The target is a STAS domain-containing protein from Jatrophihabitans.

Target sequence: MAASAPHEHRPAEAVPFVGVEVATLSADHLRASLRVTGTVLPSSAPMLTSVLRTHLASGRRYLRVDLAAASVTDPEVIQTLVAARRSVSALGGMLVFDNAGPRVVDAIRRATLYVRADQLTSAS

Starting antibody Fv, with heavy (HC) and light (LC) chains each numbered sequentially: VH: EVQLVESGGGLVQPGGSLRLSCAASGFSFNNYLIHWVRQAPGKGLEWVASISPNGRLTYYADSVKGRFTISADTSKNTAYLQMNSLRAEDTAVYYCARENLGNLGGEFDYWGQGTLVTVSS VL: DIQMTQSPSSLSASVGDRVTITCRASQSIGYFLAWYQQKPGKAPKLLIYSASTLQSGVPSRFSGSRSGTDFTLTISSLQPEDFATYYCQQYVSDPPLTFGQGTKVEIK

Predicted structure:
Amino acid sequence: MAASAPHEHRPAEAVPFVGVEVATLSADHLRASLRVTGTVLPSSAPMLTSVLRTHLASGRRYLRVDLAAASVTDPEVIQTLVAARRSVSALGGMLVFDNAGPRVVDAIRRATLYVRADQLTSAS
Amino acid sequence: EVQLVESGGGLVQPGGSLRLSCAASGFSFNNYLIHWVRQAPGKGLEWVASISPNGRLTYYADSVKGRFTISADTSKNTAYLQMNSLRAEDTAVYYCARENLGNLGGEFDYWGQGTLVTVSS
Amino acid sequence: DIQMTQSPSSLSASVGDRVTITCRASQSIGYFLAWYQQKPGKAPKLLIYSASTLQSGVPSRFSGSRSGTDFTLTISSLQPEDFATYYCQQYVSDPPLTFGQGTKVEIK
């Protein structure tokens, strides 16, 4: 039997039952990879953005979020993800959503096309 | 102490040009989007332009596209708004404001005092 | 473009009154809404962000709420320093960012 952590898991102190989990799979000084599990609603989207803010505060700028185990279909949640991607891009970084559903992909594509068209017309 | 100080406003004839500056102190440009917002006398707020810290992302309101150019010099912690082909409707107080990018928020948490641009006809 | 419609455009109120200002978005903007206060000759000041979160240093008599695309700023007991113009602003996506037309709160 492989030895687990040297300390016993502390009993949960009335931790709320959470339908959404955000886990950091890996991180270094510049990058982090995350996984989201569960159905993300407007009430639970702050769990994801809080983890993203923590990584940004640590100086990371290249963030990958795996959505394979998540359901992200609520329009307001999708707007939250697009806004986060905009902010990370404006910092000179990159926020990528892996295994995103078609609504997320479409929302990111529309936001990207709008920015590029604006940049081309403003360069005059 | 956080400060944003606009300068470069003044009186100009239609068709003229002005360059506004937004000098920041008390914080690093590197984490903030800088916005220009104007307010015509007795009117509401109108967003004009935005720039990312590295200068690579710029955004303009339709009313100023092709006439105004936003830029930034991170070594001087300063953003600029070059205004060309000025019109009477560009008469306004011009504010710069910052948006904290690391907070993933988007709100403008600090504004400068504004600089008046008058385009007299 | 997302249009923000504020109402009323102006109102008169007395010190101690409960004041309610509304802002309607032309499409869903989630919680990406801020409220600003502007006094004559001064720059706007952030009051509320994320629809309902008070900015640091803002008195608790200010509150914000959301119902769908309708957003409300409430001042529970109006004070003399609260006579100002109030603006909502959406920031749900990349520019263009849009402001409401403003609501002027005046002494009755």

All structures and effects described here come from comparing computed models, and none has been measured.

## Design 1: HC P53L and E99P

Evaluated together, HC P53L and E99P are predicted to hurt binding badly. In the parent sequence, HC Pro53 only grazes target Ala90, while HC Glu99 forms a salt bridge with target Arg86. The variant has no reliable pose. Proline cannot keep that charge pair, a likely cost, though moving a proline from CDR-H2 to CDR-H3 could also reshape both loops.

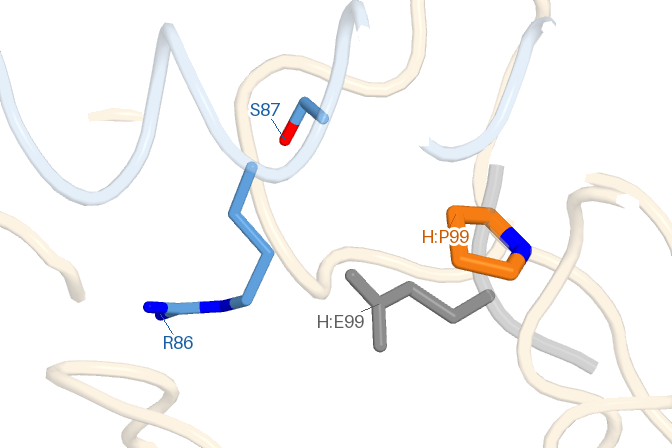
HC E99P beside target Arg86 and Ser87, with the old side chain gray, the new one orange and target residues blue. Each close-up shows one of several predicted models, with close polar atoms joined by dashes; the description keeps to bonds found in a majority of the models.

## Design 2: HC R56G and L104R

Carrying HC R56G and L104R, the binder is predicted to bind far worse than the parent sequence. HC Arg56 makes a backbone hydrogen bond with target Gln119, and HC Leu104 nestles among target Leu52, Arg53, Leu56 and Ala84. The variant's new contacts are uncertain. Arginine probably suits this mostly greasy patch poorly, especially beside another positive charge, and glycine may loosen CDR-H2.

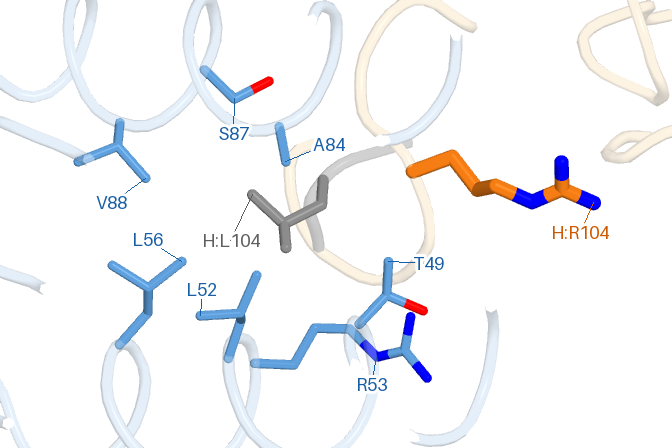
HC L104R overlaid on the parent pose, near target Leu52, Arg53, Leu56 and Ala84.

## Design 3: HC R56Q and L101I

The predicted affinity conferred by HC R56Q and L101I falls far below that of the parent sequence. HC Leu101 lies against target Ser87, Ala90 and Leu91, but the model cannot place the variant with confidence. Isoleucine is just as hydrophobic, yet branches closer to the backbone and may fit this helix face less well. Replacing HC Arg56, the partner of target Gln119, could also contribute.

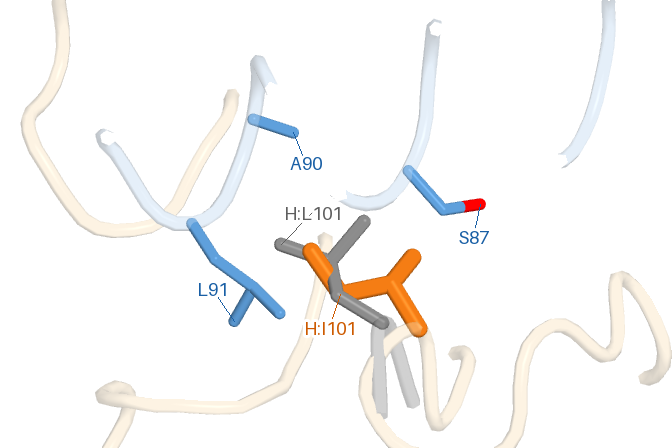
HC L101I with target Ser87, Ala90 and Leu91.

## Design 4: HC S52W and LC I29L

Pairing HC S52W with LC I29L greatly weakens predicted binding. The small HC Ser52 rests against target Ala90, whereas LC Ile29 hardly reaches target Gln79. No dependable pose emerges for the variant. Tryptophan plausibly needs more room than the serine leaves, although the LC mutation might also shift CDR-L1.

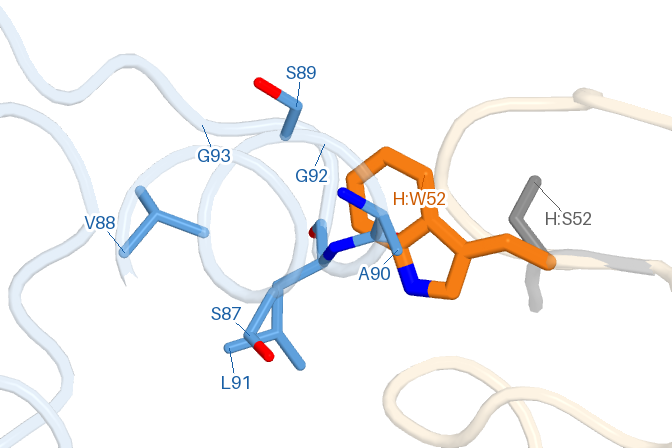
HC S52W overlaid on the parent pose, near target Ser89, Ala90 and Leu91.

## Design 5: HC L101I and LC S28R

With HC L101I and LC S28R, the binder is expected to bind much more weakly than the parent sequence. LC Ser28 has a backbone hydrogen bond to target Gln79, and the variant's pose is too uncertain to show whether it survives. L101I has now fared badly with two different partners, which suggests, without isolating the effect, that target Ser87, Ala90 and Leu91 prefer leucine's shape.

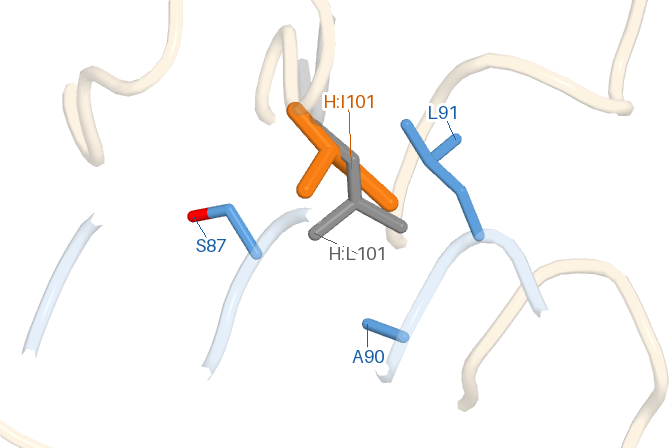
HC L101I against target Ser87, Ala90 and Leu91.

## Design 6: HC L104V and LC D94E

The modelled affinity with HC L104V and LC D94E trails that of the parent sequence by a wide margin. LC Asp94 both leans on target Arg86 and forms a salt bridge with it. Both mutations keep the chemistry but alter the reach, and the resulting pose is unresolved. Valine may underfill the patch around target Leu52 and Leu56, while glutamate may carry its charge too far.

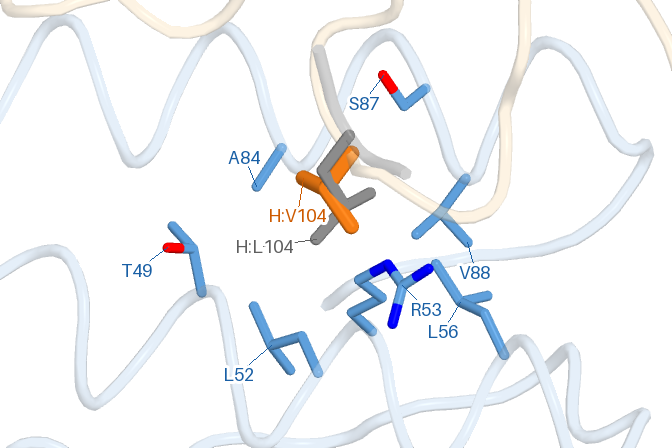
HC L104V with target Leu52, Arg53, Leu56 and Ala84.

## Design 7: HC L57E and N103D

Tested as a pair, HC L57E and N103D sharply reduce predicted binding. HC Leu57 covers target Ala90, and HC Asn103 just brushes target Arg53. An aspartate near that arginine looks attractive on paper, but no trustworthy pose supports a salt bridge. Pressing glutamate against alanine would strip water from a charge without compensation, which may explain the loss.

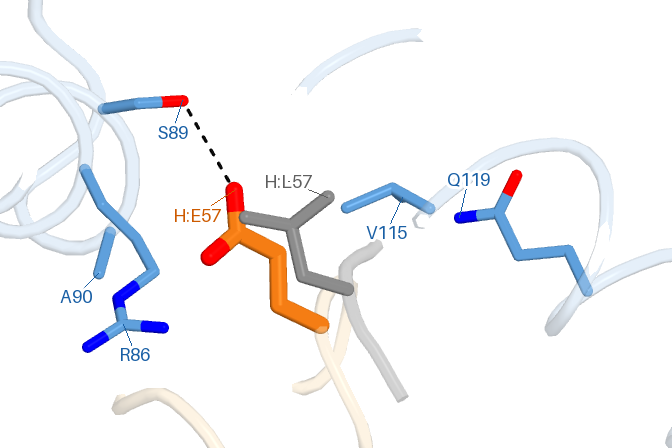
HC L57E near target Arg86, Ser89, Ala90 and Val115.

## Design 8: HC L57T and LC D94M

Carrying HC L57T and LC D94M, the binder is predicted to bind worse than the parent sequence. Threonine offers less nonpolar surface to target Ala90 than leucine does, and methionine cannot keep the salt bridge to target Arg86. Either could account for the drop, and the variant's pose is too doubtful to decide between them.

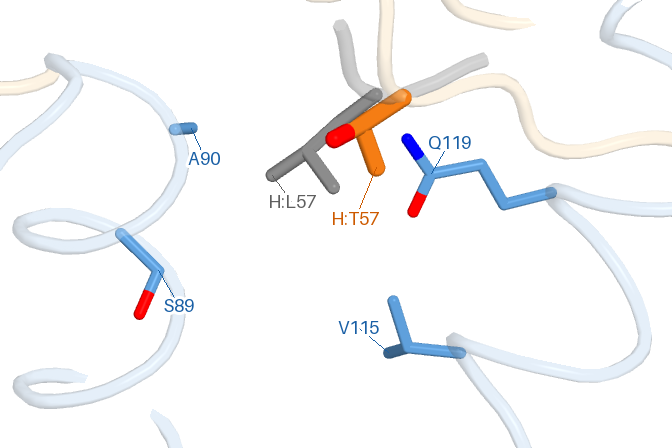
HC L57T near target Ser89, Ala90, Val115 and Gln119.

## Design 9: HC S52F and T58N

The expected affinity with HC S52F and T58N is far below that of the parent sequence. HC Thr58 makes only glancing contact with target Asp118 and Gln119, so suspicion falls more on the ring replacing HC Ser52. Like tryptophan, phenylalanine may crowd target Ala90, though there is no reliable pose to confirm it.

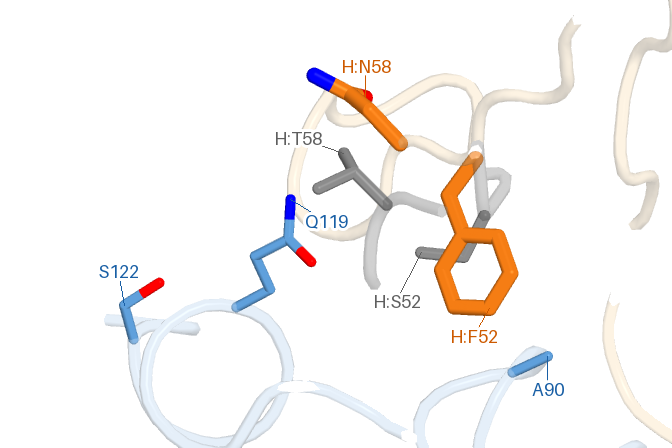
HC S52F and T58N with target Ala90, Gln119 and Ser122.

## Design 10: HC S52M and T58V

Combining HC S52M with T58V hurts predicted binding. The pose is again uncertain, but the loss is milder than with the aromatic replacements for HC Ser52. Flexible methionine may be easier to accommodate beside target Ala90, while still being too large. Each of these designs has a different second mutation, so that reading is tentative.

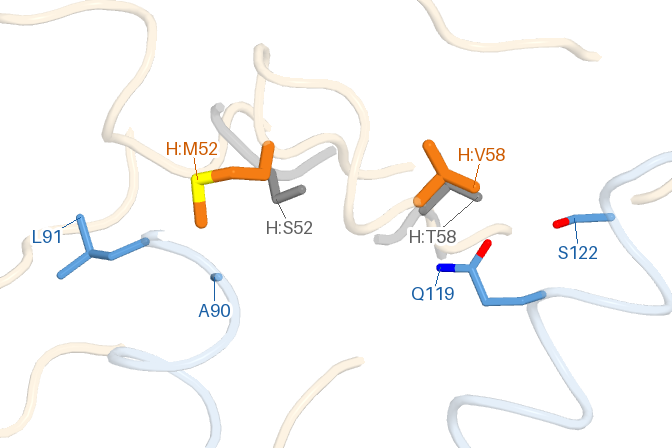
HC S52M and T58V overlaid on the parent pose, near target Ala90, Leu91 and Gln119.

## Design 11: HC Y59G and L104W

With HC Y59G and L104W, the binder is modelled as binding far worse than the parent sequence, and it lacks a credible pose. HC Tyr59 scarcely meets target Arg86, but its ring may support neighboring loops. Tryptophan may overfill the patch around target Leu52 and Leu56. Charged, smaller and larger replacements for HC Leu104 have now all accompanied large losses, suggesting a close fit.

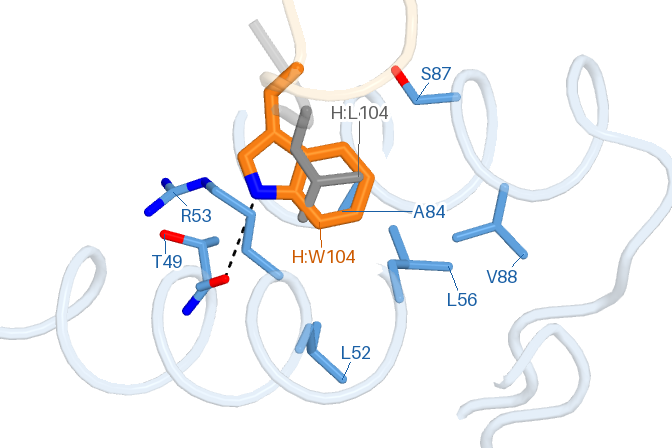
HC L104W with target Leu52, Arg53, Leu56 and Ala84.

## Design 12: LC Y31K and P95A

The predicted affinity conferred by LC Y31K and P95A far exceeds that of the parent sequence. LC Tyr31 grazes target Pro42, whereas the new lysine lightly touches target Glu76, a suitably opposite charge. LC Pro95 has no steady contact, and its alanine replacement just reaches target Tyr114.

More happens nearby. LC Ser93 now packs against target Ala83 and Arg86, LC Asp94 shifts its packing from target Arg86 to Ala111, and LC Val92 leaves target Gln79. Removing the proline may let CDR-L3 settle differently, though neither mutation is tested alone. Both carry forward in the new parent sequence.

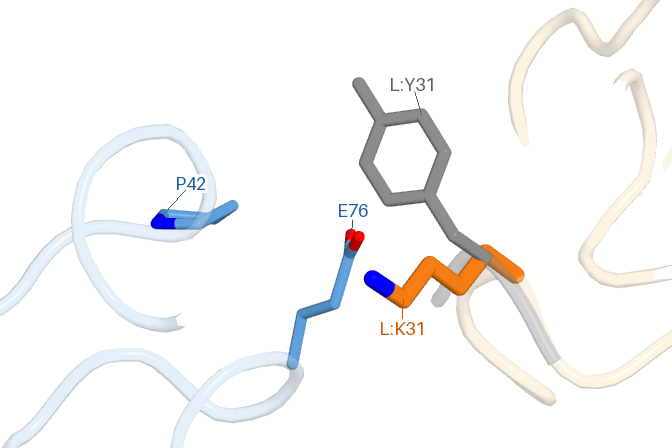
LC Y31K with target Pro42 and Glu76.

## Design 13: LC K31Y and S93N

Together, LC K31Y and S93N lower predicted binding greatly relative to the updated parent sequence. The restored tyrosine makes no lasting target contact, and LC Asn93 merely skims target Gln79 instead of sitting on Ala83 and Arg86. LC Ser28 and Gly30 lose their backbone hydrogen bonds to target Gln79, and LC Asp94 loses target Ala111. The light chain's grip appears to loosen broadly, so neither mutation is kept here.

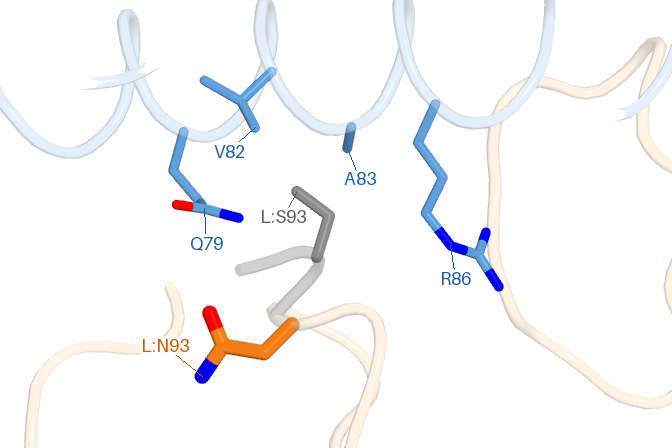
LC S93N near target Gln79, Val82, Ala83 and Arg86.

## Design 14: HC G102L and LC S93N

Carrying HC G102L and LC S93N, the binder is predicted to bind far better than the parent sequence. HC Gly102 is only marginally in contact with target Arg53, Leu56 and Leu91, while leucine packs against both target leucines, apparently filling a hydrophobic gap. LC Asn93 keeps the serine's contacts with target Ala83 and Arg86 and adds a hydrogen bond to Arg86. LC Ser28 loses its bond to target Gln79.

S93N thus appears in both a large loss and a large gain. Its fit may depend on having LC Lys31 or HC Leu102 alongside it, and the credit cannot be divided. Both mutations join the parent sequence.

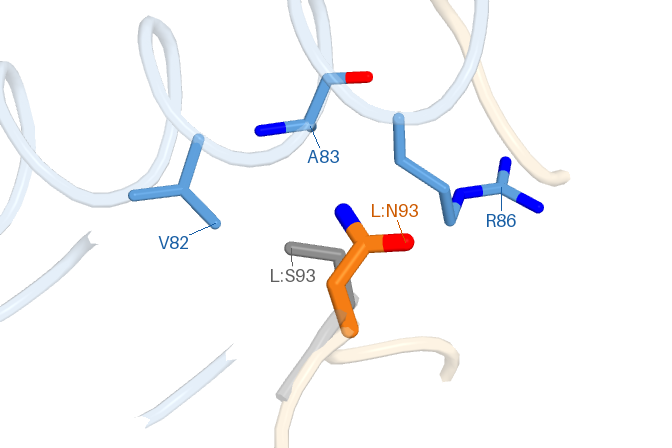
LC S93N with target Val82, Ala83 and Arg86.

## Design 15: HC E99D and L101S

The computed affinity with HC E99D and L101S is far lower than that of the parent sequence, and no convincing pose remains. Aspartate keeps the charge of HC Glu99 but may be too short to reach target Arg86. Serine gives up the nonpolar bulk that HC Leu101 lays across target Ser87, Ala90 and Leu91. Neither mutation is retained.

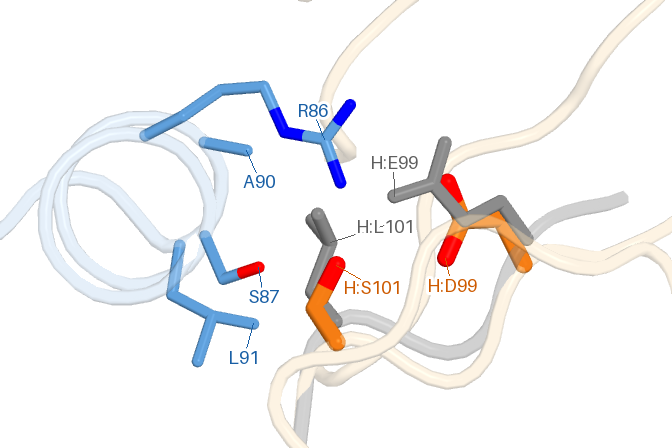
HC L101S and E99D with target Arg86, Ser87, Ala90 and Leu91.

## What this target wants from a binder

The best design overall is design 14, which adds HC G102L and LC Y31K, S93N and P95A to the starting antibody. It has a confidently modelled interface and far stronger predicted binding.

Final sequence: VH: EVQLVESGGGLVQPGGSLRLSCAASGFSFNNYLIHWVRQAPGKGLEWVASISPNGRLTYYADSVKGRFTISADTSKNTAYLQMNSLRAEDTAVYYCARENLLNLGGEFDYWGQGTLVTVSS VL: DIQMTQSPSSLSASVGDRVTITCRASQSIGKFLAWYQQKPGKAPKLLIYSASTLQSGVPSRFSGSRSGTDFTLTISSLQPEDFATYYCQQYVNDAPLTFGQGTKVEIK

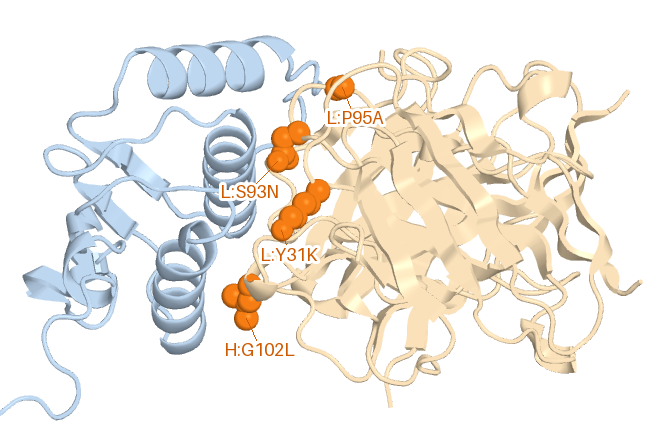
The whole final complex, with the target pale blue, the binder pale orange and side chains that differ from the start as orange spheres.

The predictions favor leucines at HC 101, 102 and 104, covering the helical surface around target Leu52, Leu56, Ala84, Ala90 and Leu91. Beside target Ala90, they favor a small serine at HC 52 and a nonpolar leucine at HC 57, with HC Tyr59 resting on target Val115.

The polar partners are also specific. Target Arg86 takes a salt bridge from HC Glu99 and a hydrogen bond from LC Asn93, while target Glu76 pairs with LC Arg66 and contacts LC Lys31. The aromatic LC Phe32 covers target Gln79, Thr80 and Ala83, and LC Gly30 makes a backbone hydrogen bond to Gln79. Alanine at LC 95 accompanies a CDR-L3 arrangement that puts LC Asp94 against target Ala111.

Because every mutation comes paired with another, preferences at single positions remain inferences. The predictions argue against bulk at HC 52, charge on the hydrophobic contacts, shortening or removing HC Glu99, and reshaping HC Leu101 or Leu104, even conservatively. They favor keeping that core and adding complementary side chains where contact is only slight.